Q: What is the target?

A: It is a Bacteroidota protein annotated as phosphoribosylpyrophosphate synthetase, possibly just one domain of it. The binder is a helical miniprotein of 91 residues.

Q: Here are the starting sequences.

Target: MKNYNSLNDALKDLRQRGYTANFKTQKVCLYCGDLDMRLDPQDFNVDESYRFPENINGVSCLLLAITSSGGLKGTLLDDYNTGPANINEAMMEKLNAHIQHAISG

Binder: GAKKKILKLLKKYAKKFGKYNSRAEYKTKQFLQFAKRAQSKSLAMLKLKFKYNLIQLMHNLRKYLPKYKKEVEKFEKELEKLIEEYLKENQ

Predicted complex (target, then binder):
Amino acid sequence: MKNYNSLNDALKDLRQRGYTANFKTQKVCLYCGDLDMRLDPQDFNVDESYRFPENINGVSCLLLAITSSGGLKGTLLDDYNTGPANINEAMMEKLNAHIQHAISG
Amino acid sequence: GAKKKILKLLKKYAKKFGKYNSRAEYKTKQFLQFAKRAQSKSLAMLKLKFKYNLIQLMHNLRKYLPKYKKEVEKFEKELEKLIEEYLKENQ
Repeated sequence: MKNYNSLNDALKDLRQRGYTANFKTQKVCLYCGDLDMRLDPQDFNVDESYRFPENINGVSCLLLAITSSGGLKGTLLDDYNTGPANINEAMMEKLNAHIQHAISG
Repeated sequence: GAKKKILKLLKKYAKKFGKYNSRAEYKTKQFLQFAKRAQSKSLAMLKLKFKYNLIQLMHNLRKYLPKYKKEVEKFEKELEKLIEEYLKENQ
């Protein structure tokens, strides 16, 4: 994993490295709107993860580099203020969302 | 046109694969729903949508139907031919 000074730098580098699809979370899958493509938990892996502290209002974001089992590479930018309020257990295990126990603890 | 043939083929093979493996049936039906709704103002984007969704489908079918390689290959060839025909209709 690399150290990036900003979200924009991370996104630029990841896109240059082929992570060009844009994913968003849904309750049971990842969705790529540009391709109308759904990836169930078994259909993807998280290659890299980055967390960026954002401004003083306390909102941070999680940036994931993701590869589908079929080879599609993309990013997931998860902002707790705009992310799904509830994802199922299988999606939680794949997205590693609880691995940062500082949020829960 | 070719879109109706694609949907008919997908319905046929979803049922056929479902006799062997319910996950294969699910993935084929997932592609069926994609194919029903697929559209784009750009032929290049429509090609891209079909390309990546097909790659993912075939990866999953090979994973779930390892004992049925010939049937999966036949399905892939038939589906690719119909997709190519459909894309030519949208030039």

Where do they meet?

A: The site centres on a target strand running from Asp36 to Asp40, flanked by short helical stretches carrying Asp34 and Leu35 on one side and Gln42 and Asp43 on the other. Beside it lie Ser68, the loop residues Ser69 and Gly70, and Leu72. The binder engages this surface with its second and third helices. All structures and changes in binding described here come from computation, and no measurement confirms them.

Q: How would you tag the variant taking binder histidine 59 to tyrosine: better, worse or tie?

A: A predicted tie. His59, on the third helix, rests against target Ser69. Tyrosine keeps that contact and also reaches Gly70, but the extra touch brings no evident gain. The starting design remains the incumbent, the best so far.

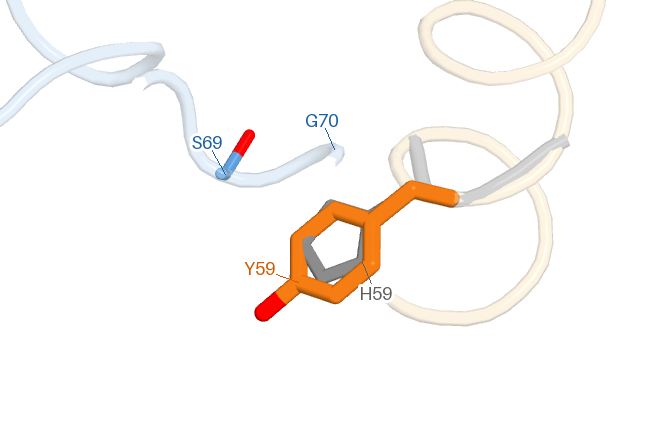
Histidine 59 to tyrosine beside target Ser69 and Gly70, with the old side chain gray, the new one orange and target residues blue. Dashes in these pictures mark polar contacts in a single prediction; only those that persist from model to model count as bonds in the text.

Q: Is binding enhanced by changing isoleucine 55 to tryptophan?

A: No, it is predicted to be greatly diminished. Ile55, on the third helix, lies against target Gly70. With tryptophan, the binder has no reliable modelled placement, so its new contacts are unknown. Glycine lets a partner approach the backbone closely, and there may be no room for so large a ring.

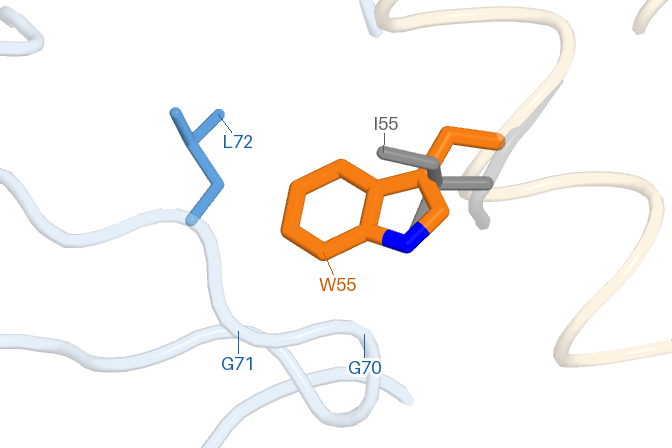
Isoleucine 55 to tryptophan, with target Gly70, Gly71 and Leu72.

Q: Does asparagine 53 to glutamine leave affinity intact?

A: No, predicted affinity drops. Binder Asn53 hydrogen-bonds to the backbone of target Leu35 and touches Met37. Glutamine does both and adds a bond to the Asp36 backbone, but binder Phe34 loses its contact with Asp36, and binder Gln56 its contact with Met37. The longer side chain may nudge its neighbours out of place.

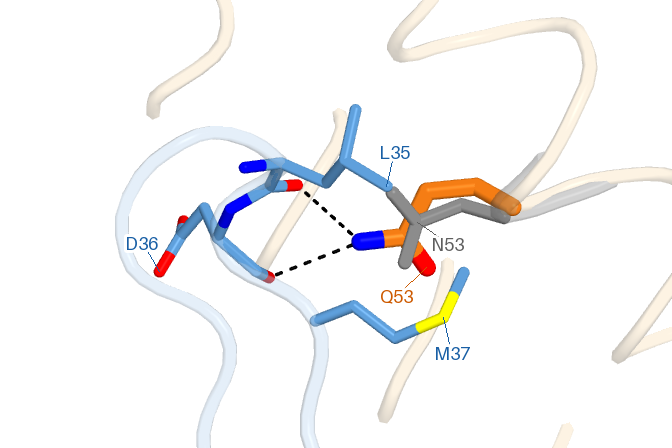
Asparagine 53 to glutamine, with target Leu35, Asp36 and Met37.

Q: Is it true that asparagine 60 to arginine would leave binding unaffected?

A: No, predicted binding would drop sharply. Asn60, further along the third helix, only grazes target Asp43 and Ser69. A positive charge near an aspartate sounds attractive, yet this variant yields no trustworthy pose. Arginine may be too long for the space.

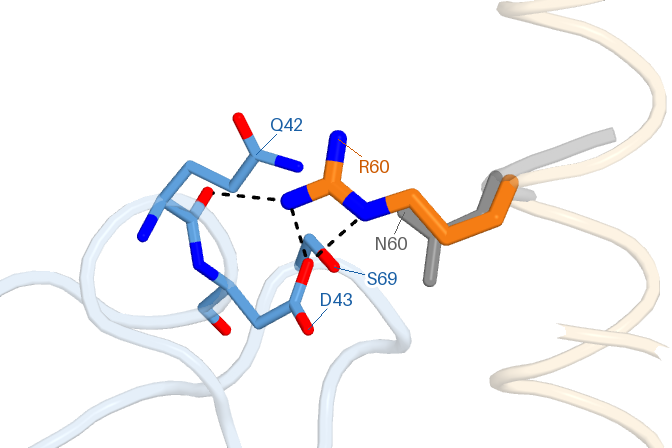
Asparagine 60 to arginine, with target Gln42, Asp43 and Ser69.

Q: Does tyrosine 26 to histidine reduce affinity?

A: No, predicted affinity seems to increase. Tyr26, on the second helix, makes only glancing contact with target Asp40, whereas histidine hydrogen-bonds to it. The smaller ring apparently puts a donor where the carboxylate can use it. This variant becomes the incumbent.

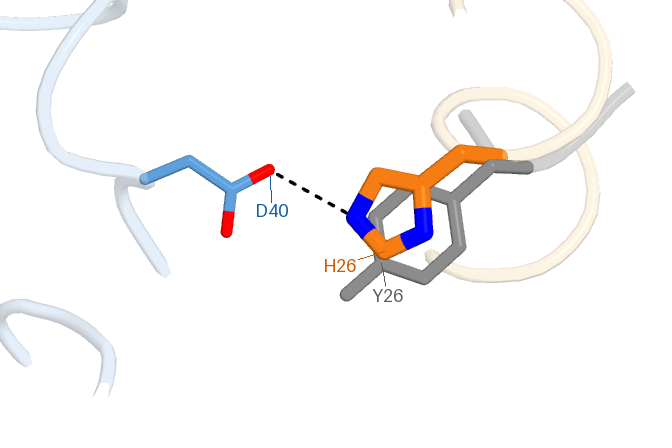
Tyrosine 26 to histidine, with target Asp40.

Q: Better, worse or tie for isoleucine 55 to alanine?

A: Better, in the prediction. Isoleucine presses against target Gly70, while alanine hardly reaches it. Taken with the tryptophan result, this suggests that bulk here keeps the helix from settling against the target loop. Ala55 joins His26 in the incumbent.

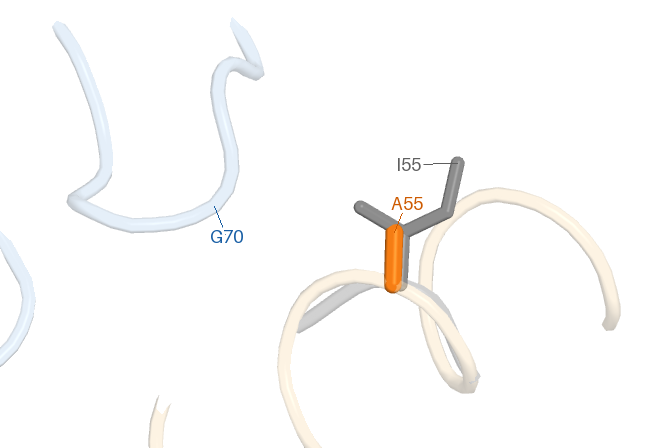
Isoleucine 55 to alanine, with target Gly70.

Q: Is binding enhanced by glutamine 56 to isoleucine?

A: No, the computed binding is much diminished. Binder Gln56 lies against target Met37 and Leu39 and hydrogen-bonds to Ser68, Ser69 and the Gly70 backbone. Isoleucine still touches Met37, Leu39 and the loop, and binder Tyr52 gains contact with Met37, but a hydrocarbon side chain cannot make those hydrogen bonds. Their loss is the likely cost.

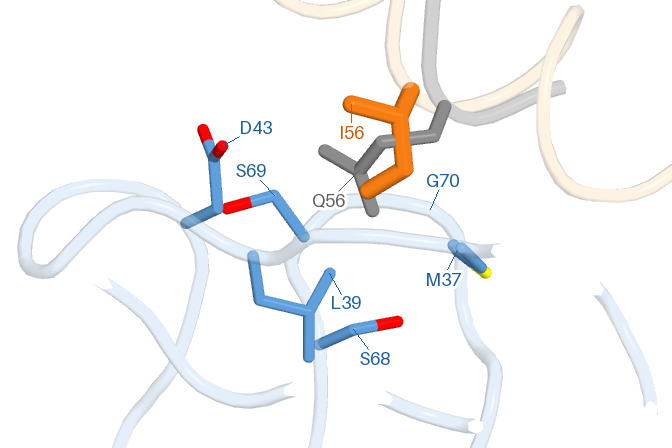
Glutamine 56 to isoleucine, with target Met37, Leu39, Asp43, Ser68, Ser69 and Gly70.

Q: Does asparagine 60 to lysine leave affinity intact?

A: No, predicted affinity drops steeply. Where asparagine makes only light contact, lysine forms a salt bridge with target Asp43 and a hydrogen bond to the Gln42 backbone. Binder Lys49 also gains a salt bridge with target Asp36, while Gln56 comes away from Met37. These contacts do not readily explain so large a loss, though lysine and arginine together suggest that long, positive side chains fit poorly here.

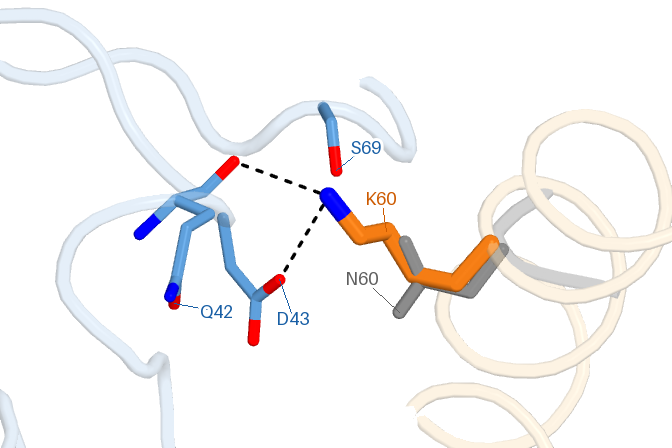
Asparagine 60 to lysine, with target Gln42, Asp43 and Ser69.

Q: Is it true that glutamine 56 to arginine would leave binding unaffected?

A: No, binding is expected to fall a long way. Glutamine's bonds to the target's serines and Gly70 give way to a complex that cannot be modelled with confidence. Arginine can donate hydrogen bonds, but it is longer and charged. With isoleucine also faring badly, the spot seems to need glutamine's particular reach and neutral amide.

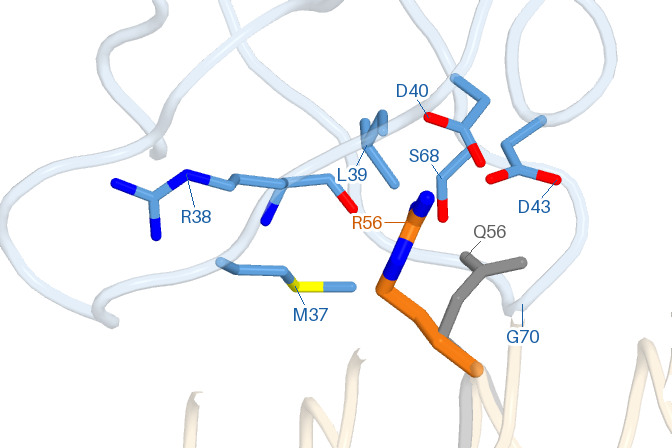
Glutamine 56 to arginine, laid onto the earlier design's pose, with target Met37, Arg38, Leu39, Asp40, Asp43, Ser68 and Gly70.

Q: Does lysine 49 to alanine reduce affinity?

A: No, modelled affinity appears to rise. Lys49, on the third helix, touches target Leu35, and alanine keeps that contact. Meanwhile binder Met45 gains contact with target Asp34, and binder Tyr52 with Met37. Trimming the side chain plausibly lets the helix sit more snugly. The incumbent now carries His26, Ala49 and Ala55.

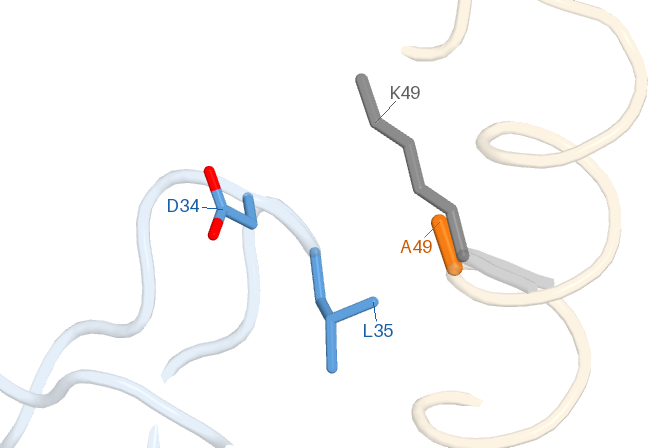
Lysine 49 to alanine, with target Asp34 and Leu35.

Q: Which tag fits lysine 41 to histidine: better, worse or tie?

A: Tie, as computed. Lys41 sits in a binder loop and just brushes target Gly33 and Asp34, and histidine makes no lasting contact. There seems to be little to lose at this edge, and Lys41 stays.

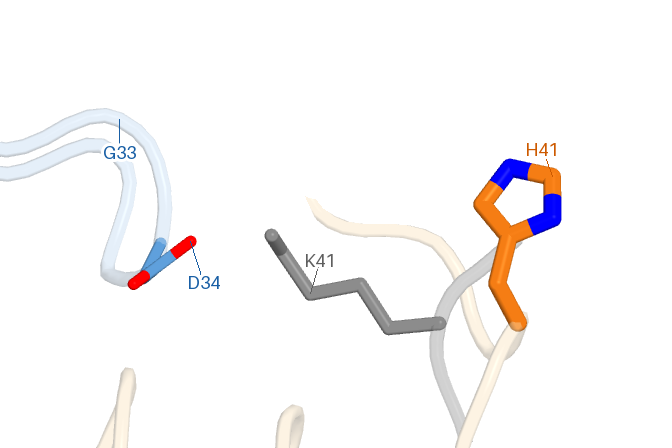
Lysine 41 to histidine, with target Gly33 and Asp34.

Q: Is binding enhanced by histidine 26 to arginine?

A: No, it is predicted to be essentially unaltered. Arginine replaces histidine's hydrogen bond to target Asp40 with a salt bridge, while binder Gln30 loses its own hydrogen bond to that aspartate. The gain and loss may cancel. His26 is retained.

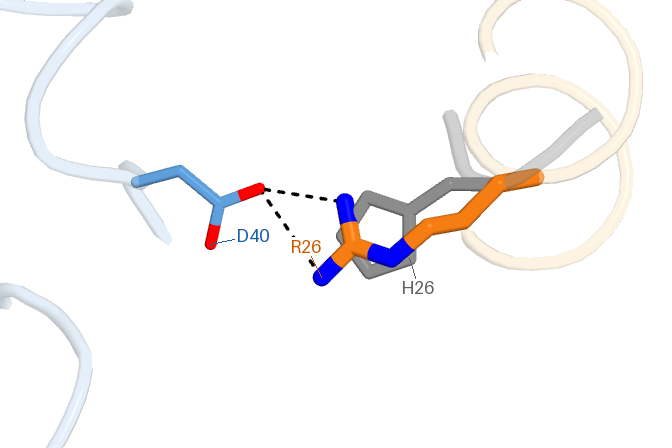
Histidine 26 to arginine, with target Asp40.

Q: Does alanine 49 to leucine leave affinity intact?

A: No, computed affinity drops heavily. Leucine still touches target Leu35, and binder His59 gains contact with Gly70. However, binder Met45 parts from Asp34, and both Tyr52 and Gln56 part from Met37. Since alanine outperforms lysine as well, bulk here probably props the helix away from the target, even when the side chain is hydrophobic.

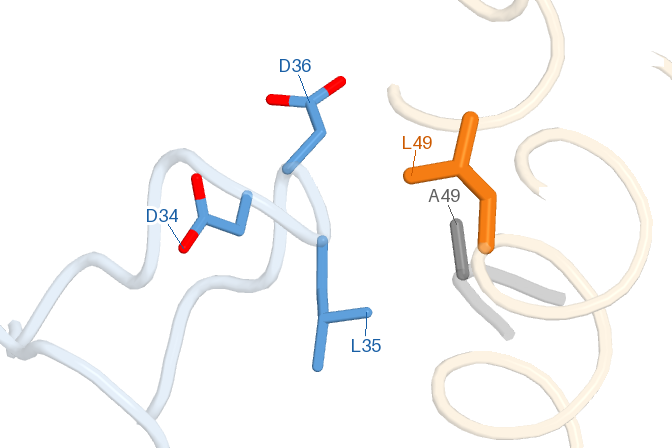
Alanine 49 to leucine, with target Asp34, Leu35 and Asp36.

Q: Is it true that tyrosine 52 to phenylalanine would leave binding unaffected?

A: Yes, essentially unaffected in the prediction. On the third helix, either ring covers target Leu35, Met37 and Leu72. The hydroxyl appears to add little on this hydrophobic patch, and the incumbent stands.

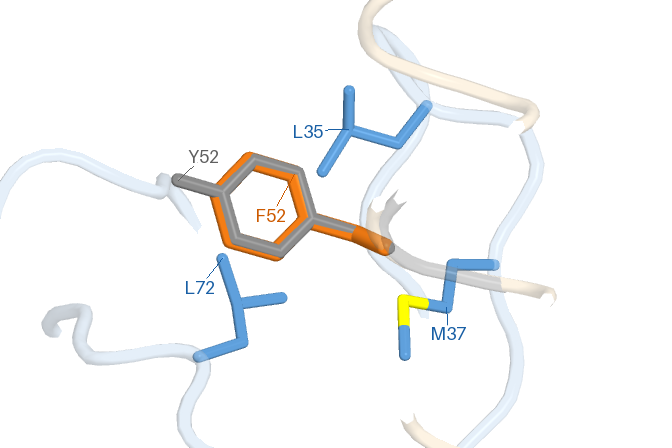
Tyrosine 52 to phenylalanine, with target Leu35, Met37 and Leu72.

Q: Does methionine 45 to tyrosine reduce affinity?

A: No, predicted affinity seems steady. Met45, early in the third helix, leans on target Asp34, while tyrosine skims Asp34, Leu35 and Asp36. Trading a closer contact for a broader, looser one seems to matter little, so Met45 stays.

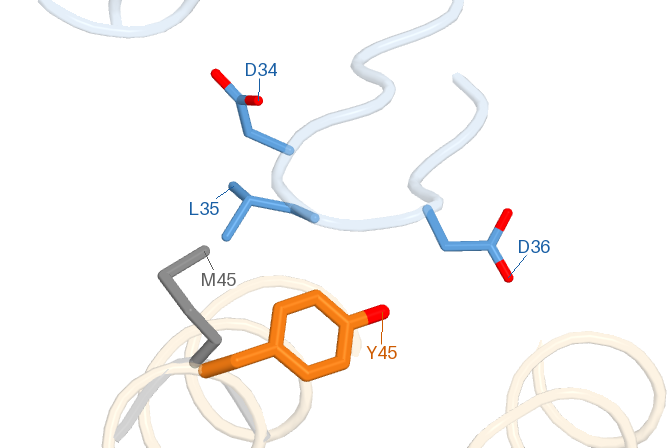
Methionine 45 to tyrosine, with target Asp34, Leu35 and Asp36.

Q: And arginine 37 to asparagine: better, worse or tie?

A: The prediction is a tie. Binder Arg37, on the second helix, forms a salt bridge with target Asp36 but also sits near the positive Arg38. Asparagine only grazes Asp36. Removing an attraction and a repulsion together may leave the balance unchanged, and the mutation is not kept.

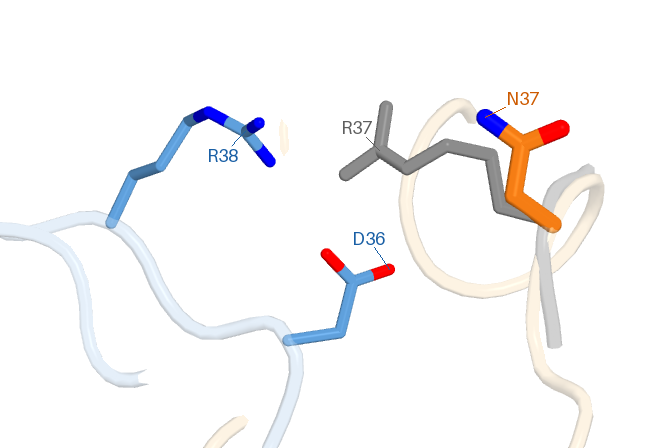
Arginine 37 to asparagine, with target Asp36 and Arg38.

Q: Is binding enhanced by leucine 48 to isoleucine?

A: No, modelled binding is much the same. Leu48, on the third helix, scarcely meets target Leu35. Isoleucine sits against it more fully, but that seems too small a change to count. Leu48 remains.

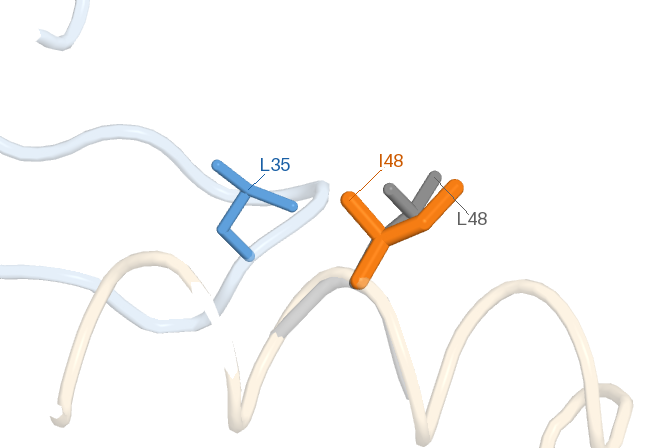
Leucine 48 to isoleucine, with target Leu35.

Q: Does tyrosine 52 to alanine leave affinity intact?

A: Yes, predicted affinity is about intact. Alanine gives up the ring's packing against target Leu35, Met37 and Leu72, keeping only faint contact with Leu35 and Met37. The contacts do not explain why this costs so little, but the ring is evidently dispensable in this prediction. The incumbent keeps Tyr52.

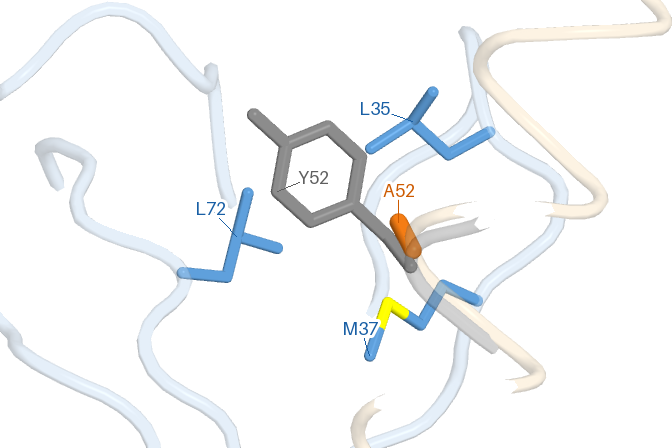
Tyrosine 52 to alanine, with target Leu35, Met37 and Leu72.

Q: Which design comes out best overall?

A: The one combining tyrosine 26 to histidine, isoleucine 55 to alanine and lysine 49 to alanine. It is predicted to bind far better than the start, with a confidently modelled interface.

Its sequence is: GAKKKILKLLKKYAKKFGKYNSRAEHKTKQFLQFAKRAQSKSLAMLKLAFKYNLAQLMHNLRKYLPKYKKEVEKFEKELEKLIEEYLKENQ

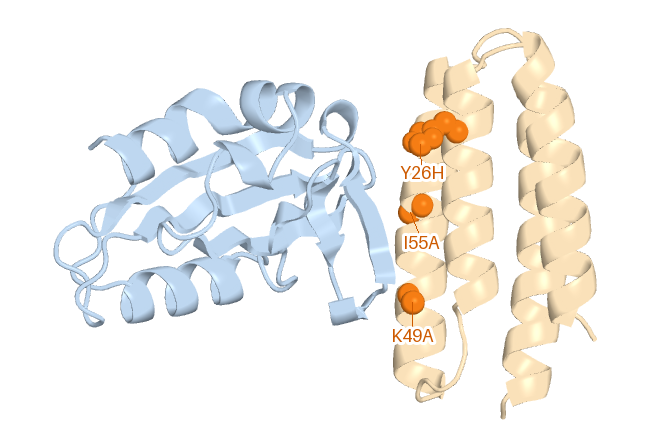
The final complex, with the target pale blue, the binder pale orange and the side chains that differ from the start as orange spheres.

Q: What does this target want from a binder?

A: The predictions favor a closely seated third helix with short, neutral amides. Binder Gln56 bonds to the target's Ser68 to Gly70 segment, Asn53 to the Leu35 backbone and, in the final design, Asn60 to Asp43. Every replacement tried at these positions lowers predicted binding, even when it adds a hydrogen bond or salt bridge.

They also favor small side chains at binder positions 49 and 55, facing target Leu35 and Gly70, and a donor such as histidine or arginine at 26 for target Asp40. Binder Lys27 pairs with Asp40 and Asp43, and Phe34 touches Asp36, though neither is varied. Positions 37, 41, 45, 48, 52 and 59 tolerate the mutations tried without clear gain.

What the predictions argue against is bulk at 49 or 55, a longer amide at 53, losing glutamine at 56, and long, positive side chains at 60.